User: Which surface does this nanobody cover on its target, an ArsR family transcriptional regulator from a Candidatus Bathyarchaeota archaeon?

Target: MVEVDKRMITSKIVDLLERKGPQSLENIHKALKKEIGELSRNELNRALMRMEIHGLVRVYRIPRGKHRVELA

Starting nanobody: QVQLQESGGGLVQAGGSLRLSCAASGRTFGIEGTGWFRQAPGTEREFVAAINWRRGITYYADSVKGRFTISIDKAKNTVYLQMNSLKPEDTAVYYCAAFVRDSSGWPQDYWGQGTQVTVSS

In silico complex, binder last:
Amino acid sequence: MVEVDKRMITSKIVDLLERKGPQSLENIHKALKKEIGELSRNELNRALMRMEIHGLVRVYRIPRGKHRVELA
Amino acid sequence: QVQLQESGGGLVQAGGSLRLSCAASGRTFGIEGTGWFRQAPGTEREFVAAINWRRGITYYADSVKGRFTISIDKAKNTVYLQMNSLKPEDTAVYYCAAFVRDSSGWPQDYWGQGTQVTVSS
Repeated sequence: MVEVDKRMITSKIVDLLERKGPQSLENIHKALKKEIGELSRNELNRALMRMEIHGLVRVYRIPRGKHRVELA
Repeated sequence: QVQLQESGGGLVQAGGSLRLSCAASGRTFGIEGTGWFRQAPGTEREFVAAINWRRGITYYADSVKGRFTISIDKAKNTVYLQMNSLKPEDTAVYYCAAFVRDSSGWPQDYWGQGTQVTVSS
């Protein structure tokens, strides 16, 4: 089961946003791949979706279909 | 303490449409989101769509964007998945999941029993 991996991904996203403030989805993906190896965009999107639903982050749409993420 | 009941599955020809329902009962005030997942035999359960109950923000897998629409009727505690332009590769058991925080504030997922969708060519 991958629940442990999900909690690690969530924790690392929170740590990143605490250290660096709001970040683009692309920058989050790059930073987390450096820390935990292969992380697909789909896995990241799923984690951010769950975090947004539970109110841990806010996700903003910005021009050109891009997204910005910040701690809520 | 959330119970989920899916309905609306069935057999449909390619190009057709189905609407799935996910009715929640029990301690529904704690539900923060609902997701639809699907699983074909011999594969892992795959994310399809989700909706944030409070904010109404929706999420879709790339494979269903433009064809599937998730929506919510909060008065009925029911989430719908409208599936249009169905393809044989959409054949799967579809599960809804409620994303809840338990009394300690921890995330807790509740799952329905699933509903079969079969798309024939």

Model: It covers a helix where the target's hydrophobic M49 and I53 lie among R46, R50, E52 and H54. All three CDR loops take part, along with framework F47. Numbering runs sequentially along each chain, not by an antibody scheme. Every structure and outcome here comes from computation rather than experiment.

User: Call the best design so far the parent. How does the candidate E32F/F99L compare with it?

Model: E32 in CDR1 hydrogen-bonds to target H54, and F99 in CDR3 rests against target R50 and I53. The candidate ranks far lower, with no reliable placement on the target. Losing either the polar contact or the ring could be responsible.

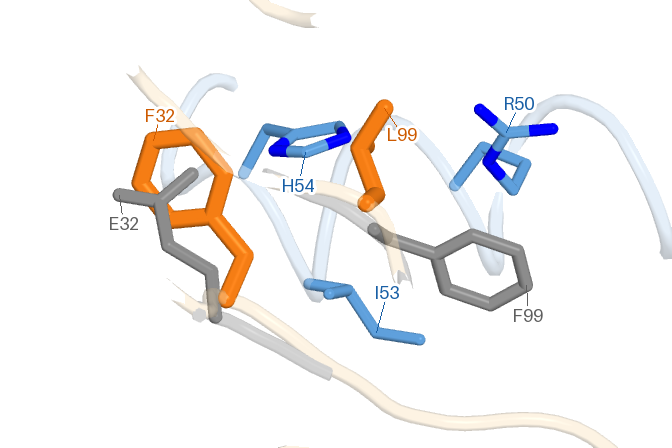
E32F/F99L overlaid on the parent's pose near target R50, I53 and H54, with old side chains gray, new ones orange and target residues blue. Each close-up shows one of several predicted models, with close polar atoms joined by dashes; the text counts only contacts that most of the models share.

User: What about E32F/T58A/Q108F?

Model: Of these, only E32 has a steady partner, target H54; T58 in CDR2 and Q108 in CDR3 have none. This candidate is predicted to bind much worse, and its pose is uncertain. Suspicion falls on the shared E32F, though it is not isolated.

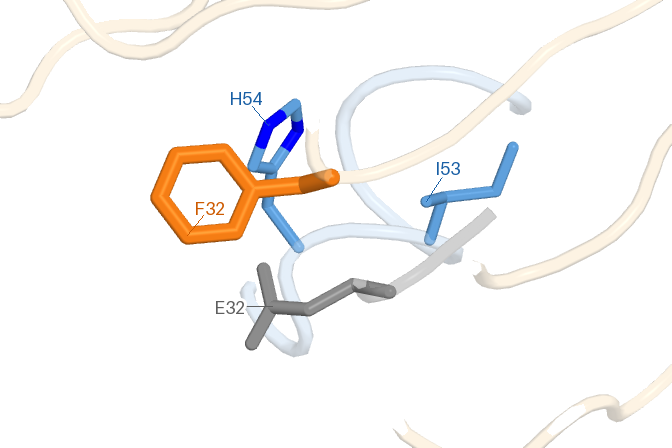
E32F beside target I53 and H54.

User: And A50K alone?

Model: A50 in CDR2 sits against target M49. The swap is expected to hurt badly, and no clear pose emerges. A long, charged lysine probably cannot fit where a methyl group meets methionine.

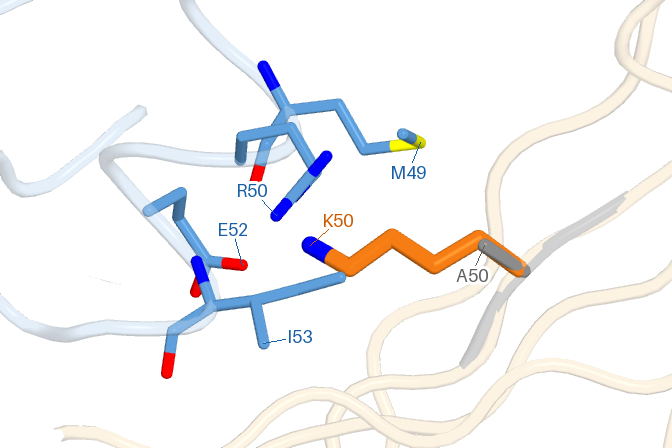
A50K overlaid on the parent's pose near target M49, R50, E52 and I53.

User: How does T58Y/Y59K fare?

Model: T58 has no steady partner, but its CDR2 neighbor Y59 lies against target M49 and E52, hydrogen-bonding to the latter. The pair underperforms in silico, without a dependable pose. Lysine may cover the methionine poorly, although the added bulk at 58 could also matter.

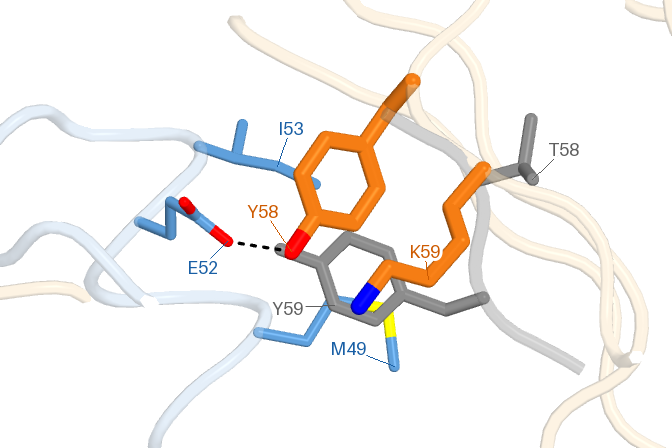
T58Y/Y59K with target M49, E52 and I53.

User: What happens with Y59F/R101S?

Model: Y59 bonds to target E52, while R101 in CDR3 leans on target H54 and bonds to its backbone. The candidate ranks lower. F59 touches target M49, E52 and V59, and S101 bonds to H54, but neither S101 nor binder E32 now rests against that histidine. Thinner coverage there may be the cost.

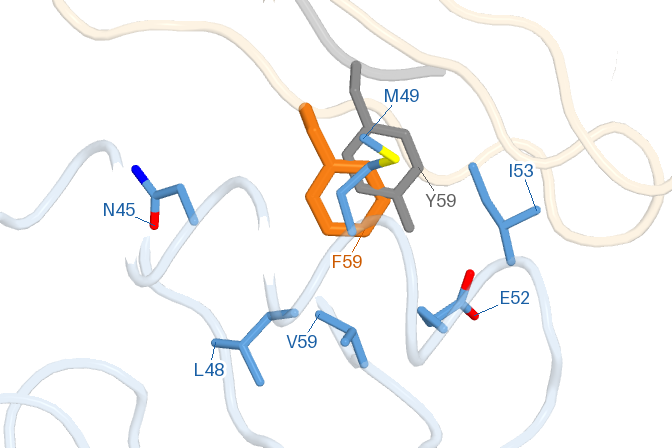
Y59F among target M49, E52 and V59.

User: And F99H/R101H/D109S, all in CDR3?

Model: F99 meets target R50 and I53, R101 holds target H54, and D109 forms a salt bridge with target R50. Together the swaps are predicted to diminish binding sharply, leaving no trustworthy pose. Disturbing hydrophobic contact and charge pairing at once probably loosens the loop's hold.

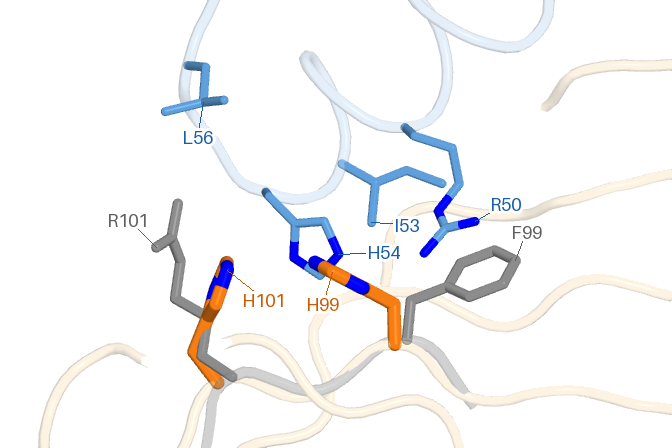
F99H/R101H overlaid on the parent's pose near target R50, I53 and H54.

User: What does E32R do?

Model: E32 touches and hydrogen-bonds to target H54. The swap is predicted to boost binding, so this candidate becomes the parent. R32 lies against target I53 and H54 and bonds to the H54 backbone, while binder R101 gains a bond to that histidine. Arginine's reach, and its ability to donate to a backbone carbonyl, likely suit this end of the helix.

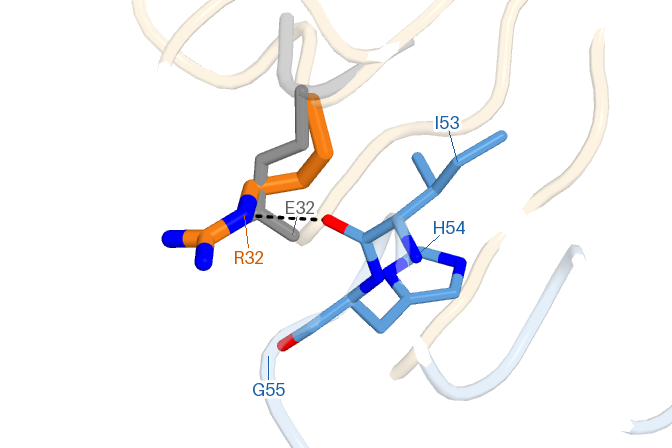
E32R beside target I53, H54 and G55.

User: What about T58S on this parent?

Model: T58 still lacks a steady partner. The ranking is essentially unchanged, and the parent stays. Serine finds no partner either, which may explain the indifference, although binder F99 loses contact with target M49.

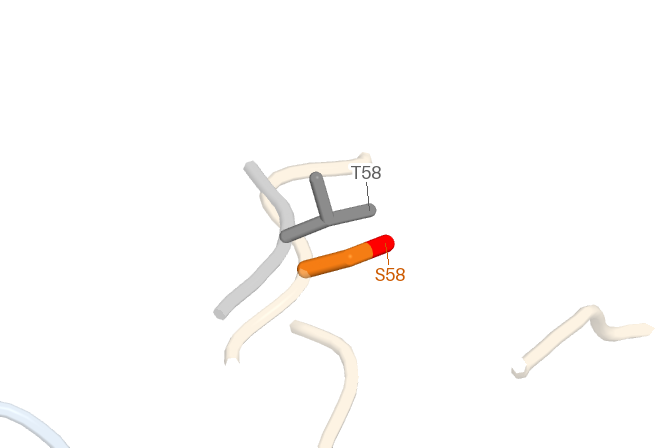
T58S, with no target residue near enough to draw.

User: How about I51W/N52Y/I57L?

Model: In CDR2, I51 grazes target I53 and I57 grazes target E52, while N52 bonds to E52 and rests on I53. This candidate underperforms severely in silico and cannot be placed reliably. The larger aromatics may crowd the loop and disrupt asparagine's hydrogen bond.

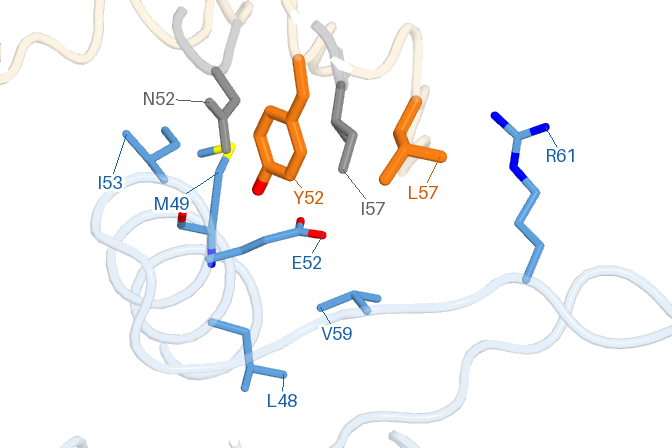
N52Y/I57L near target E52, I53 and V59.

User: And R32D/Y59R?

Model: R32 covers target I53 and H54; Y59 covers target M49, E52 and I53. The pair is predicted to bind far worse, with its pose unresolved. Aspartate lacks arginine's reach, and a charge at 59 may suit the hydrophobic patch poorly, as Y59K also suggests.

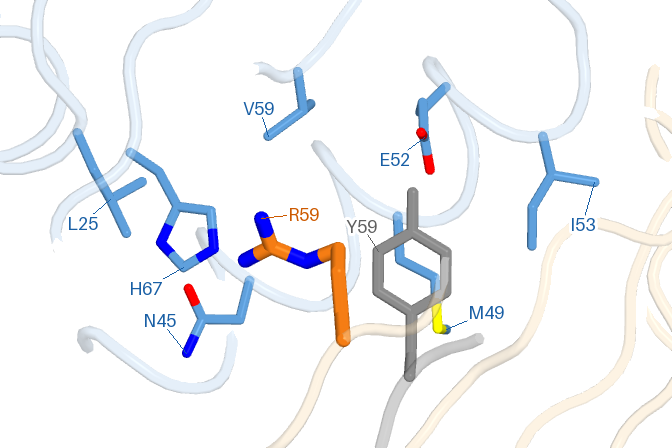
Y59R among target M49, E52, I53 and V59.

User: What comes of R32F/R55Y?

Model: R32 bonds to the backbone of target H54, and R55 in CDR2 sits near the like-charged target R58. The candidate ranks far lower, with no convincing pose. Any relief of repulsion seems outweighed, perhaps because phenylalanine's side chain cannot hydrogen-bond.

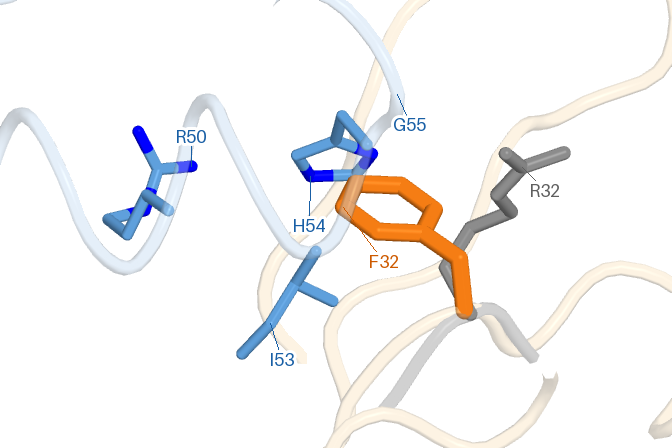
R32F overlaid on the parent's pose near target I53 and H54.

User: How does A50G/Y59F do?

Model: Both old residues touch target M49, and Y59 also meets target I53 and bonds to E52. This candidate outperforms the parent in silico and replaces it. G50 only brushes M49, while F59 nestles among target L48, M49, E52, V59 and H67. Framework F37 and F47 gain contacts with target R46 and N42 respectively, though binder R32 and P107 loosen around target H54. Removing a methyl and a hydroxyl plausibly lets this face settle closer, but neither swap earns the credit alone.

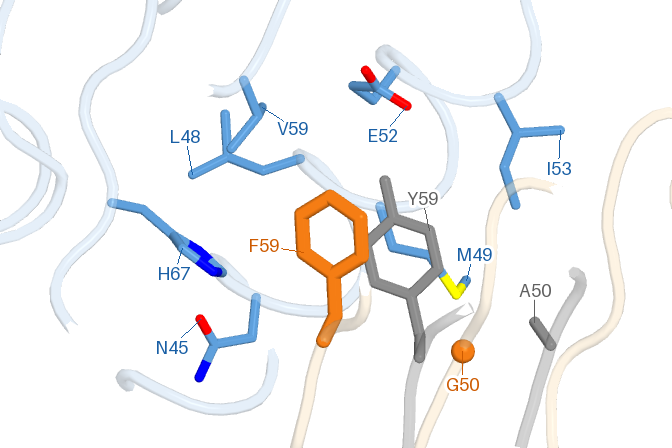
A50G/Y59F with target L48, M49, E52, V59 and H67.

User: What about G50V/T58A/P107G?

Model: G50 skims target M49, T58 now hydrogen-bonds to target R61 and, through its backbone, H67, and P107 in CDR3 skims target H54. These swaps are expected to hurt greatly, and the pose is uncertain. Valine may crowd the methionine, as suspected for lysine, while alanine cannot keep threonine's side-chain bond.

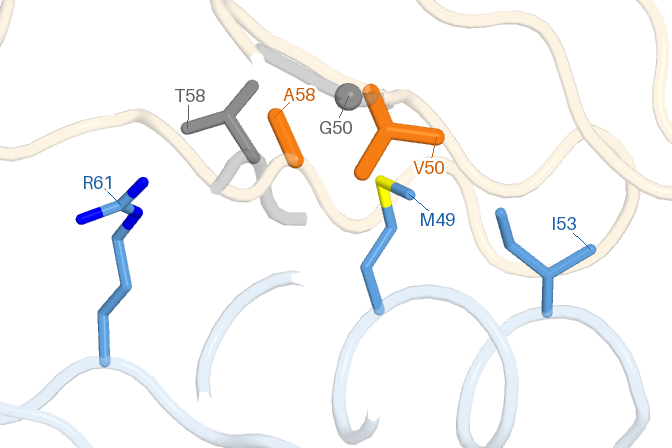
G50V/T58A near target M49, I53 and R61.

User: And R55N/F99V?

Model: R55 now forms a salt bridge with target E52 and bonds to the backbone of target V59; F99 covers target M49 and I53. Predicted binding falls steeply, with no settled pose. Asparagine gives up the charge pair, and valine is probably too small to replace the ring.

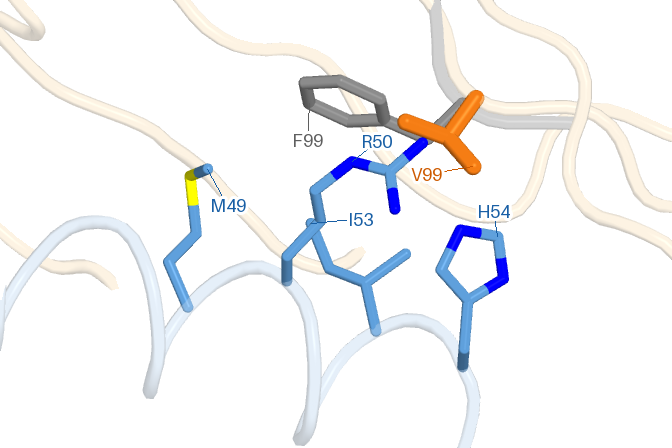
F99V overlaid on the parent's pose near target M49, R50 and I53.

User: How does F59Y/V100K/D109G compare?

Model: F59 occupies the patch around target L48 and M49, V100 in CDR3 lightly touches target H54, and D109 pairs with target R50. The candidate ranks much lower and lacks a credible placement. Removing an acid and adding a lysine near that arginine may be unfavorable; the restored hydroxyl's effect cannot be separated out.

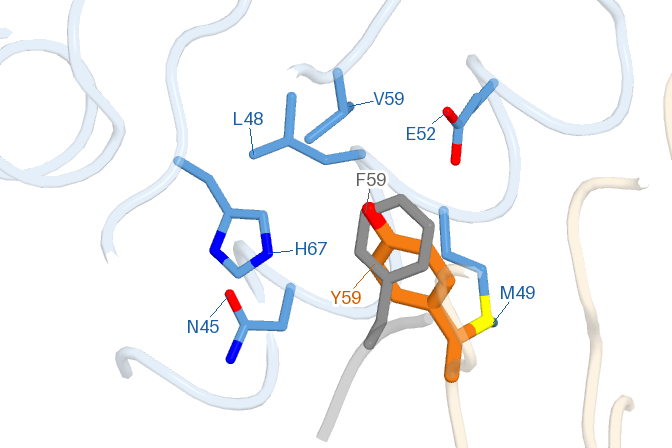
F59Y among target L48, M49, E52, V59 and H67.

User: What does T58S do on the present parent?

Model: Here T58 bonds to target R61 and H67. The swap is predicted to diminish binding. S58 loses both bonds and merely brushes H67, so threonine's methyl may help hold the local geometry. A previously neutral swap can matter once its position joins the interface.

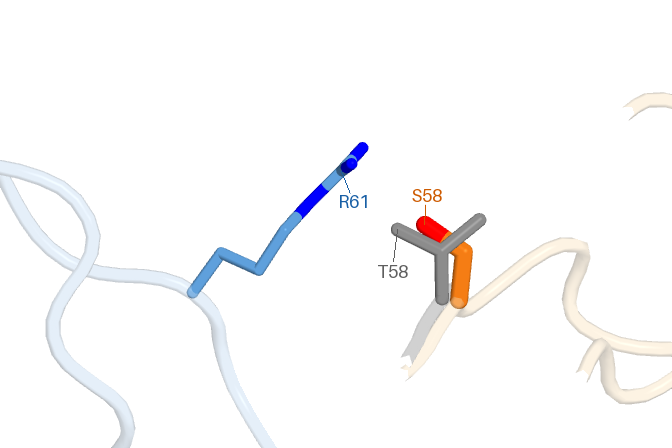
T58S beside target R61.

User: And R55N by itself?

Model: R55 engages target E52 and the V59 backbone, despite lying near target R58. The candidate underperforms in silico. N55 hydrogen-bonds to E52 without a salt bridge, and binder I57 and F59 lose contact with target V59 and L48 respectively. Arginine's charge and reach apparently outweigh the nearby repulsion.

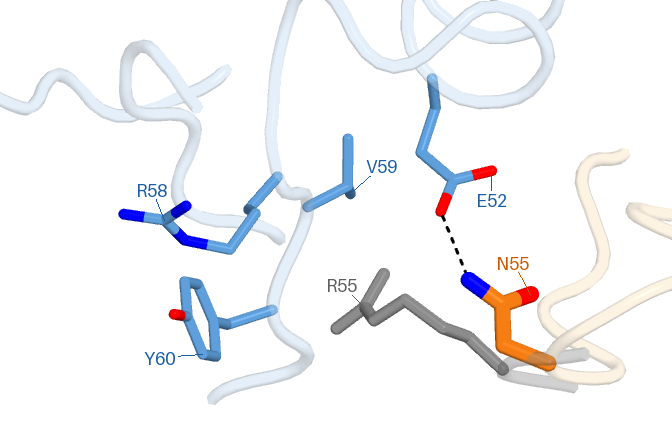
R55N near target E52, R58 and V59.

User: What about R32S/I57T/R101F?

Model: R32 now only grazes target I53 and H54, I57 rests on target E52 and V59, and R101 bonds to target H54's side chain and backbone. The candidate is predicted to bind much worse. S32 skims I53, T57 bonds to E52 but leaves V59, and F101 touches H54 without hydrogen bonds. Losing those bonds is a plausible cause, though not an isolated one.

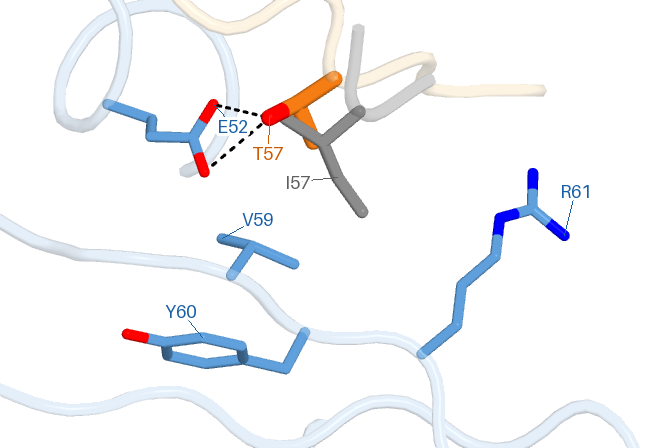
I57T near target E52, V59 and R61.

User: How does T58S/F59L/W106R fare?

Model: T58 bonds to target R61 and H67, F59 contacts target L48, M49, E52, V59 and H67, and W106 in CDR3 has no steady partner. The candidate ranks higher and becomes the parent. L59 keeps target L48, M49 and H67, S58 only brushes the latter two, and R106 finds no partner. Binder R55 gains contact with target R58 but loses its bond to V59, and binder F99 leaves target M49. These contacts do not explain the gain. Since T58S alone ranks lower, one or both of the other swaps presumably compensate.

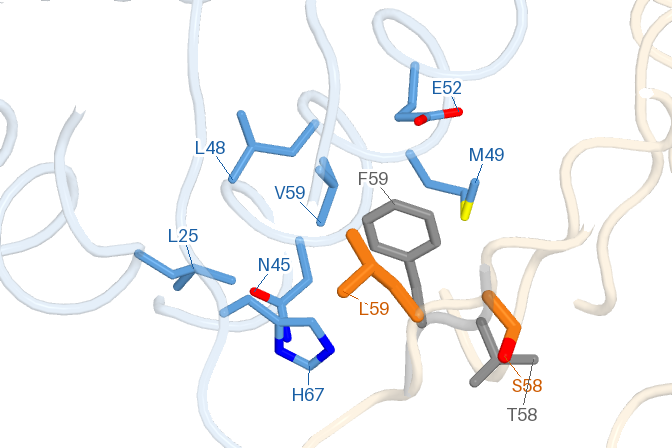
T58S/F59L with target L48, M49 and H67.

User: Which design comes out best overall?

Model: That candidate, which carries E32R/A50G/T58S/Y59L/W106R relative to the start. It ranks far above the starting nanobody, and its interface is confidently predicted.

Final nanobody: QVQLQESGGGLVQAGGSLRLSCAASGRTFGIRGTGWFRQAPGTEREFVAGINWRRGISLYADSVKGRFTISIDKAKNTVYLQMNSLKPEDTAVYYCAAFVRDSSGRPQDYWGQGTQVTVSS

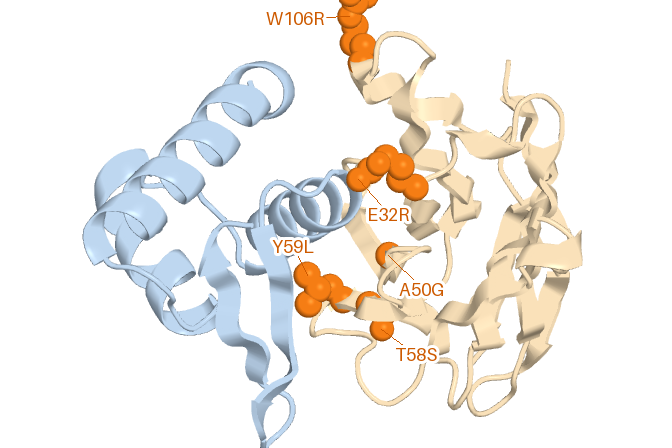
The whole final complex, with the target pale blue, the binder pale orange and side chains that differ from the start as orange spheres.

User: So what does this target want from a binder?

Model: The predictions favor hydrophobic cover over the helix: leucine or phenylalanine at binder position 59 against target L48 and M49, paired with a tiny residue at 50, and F99 over target R50 and I53. Framework F37 and F47 extend that cover to target R46, though no swap tests them.

Around this center, they favor matched polar partners. Binder N52 and R55 engage target E52, R101 hydrogen-bonds to target H54, and D109 and framework D62 pair with target R50 and R41 respectively. Of these, only R55 is supported by a single swap. Arginine also outranks glutamate at binder position 32, although its contacts fade in later parents.

The predictions disfavor bulk at binder position 50 and shortening R55 to asparagine. With less certainty, because the swaps come in groups, they also disfavor phenylalanine at 32, positive charge at 59, and replacing F99, R101 or D109.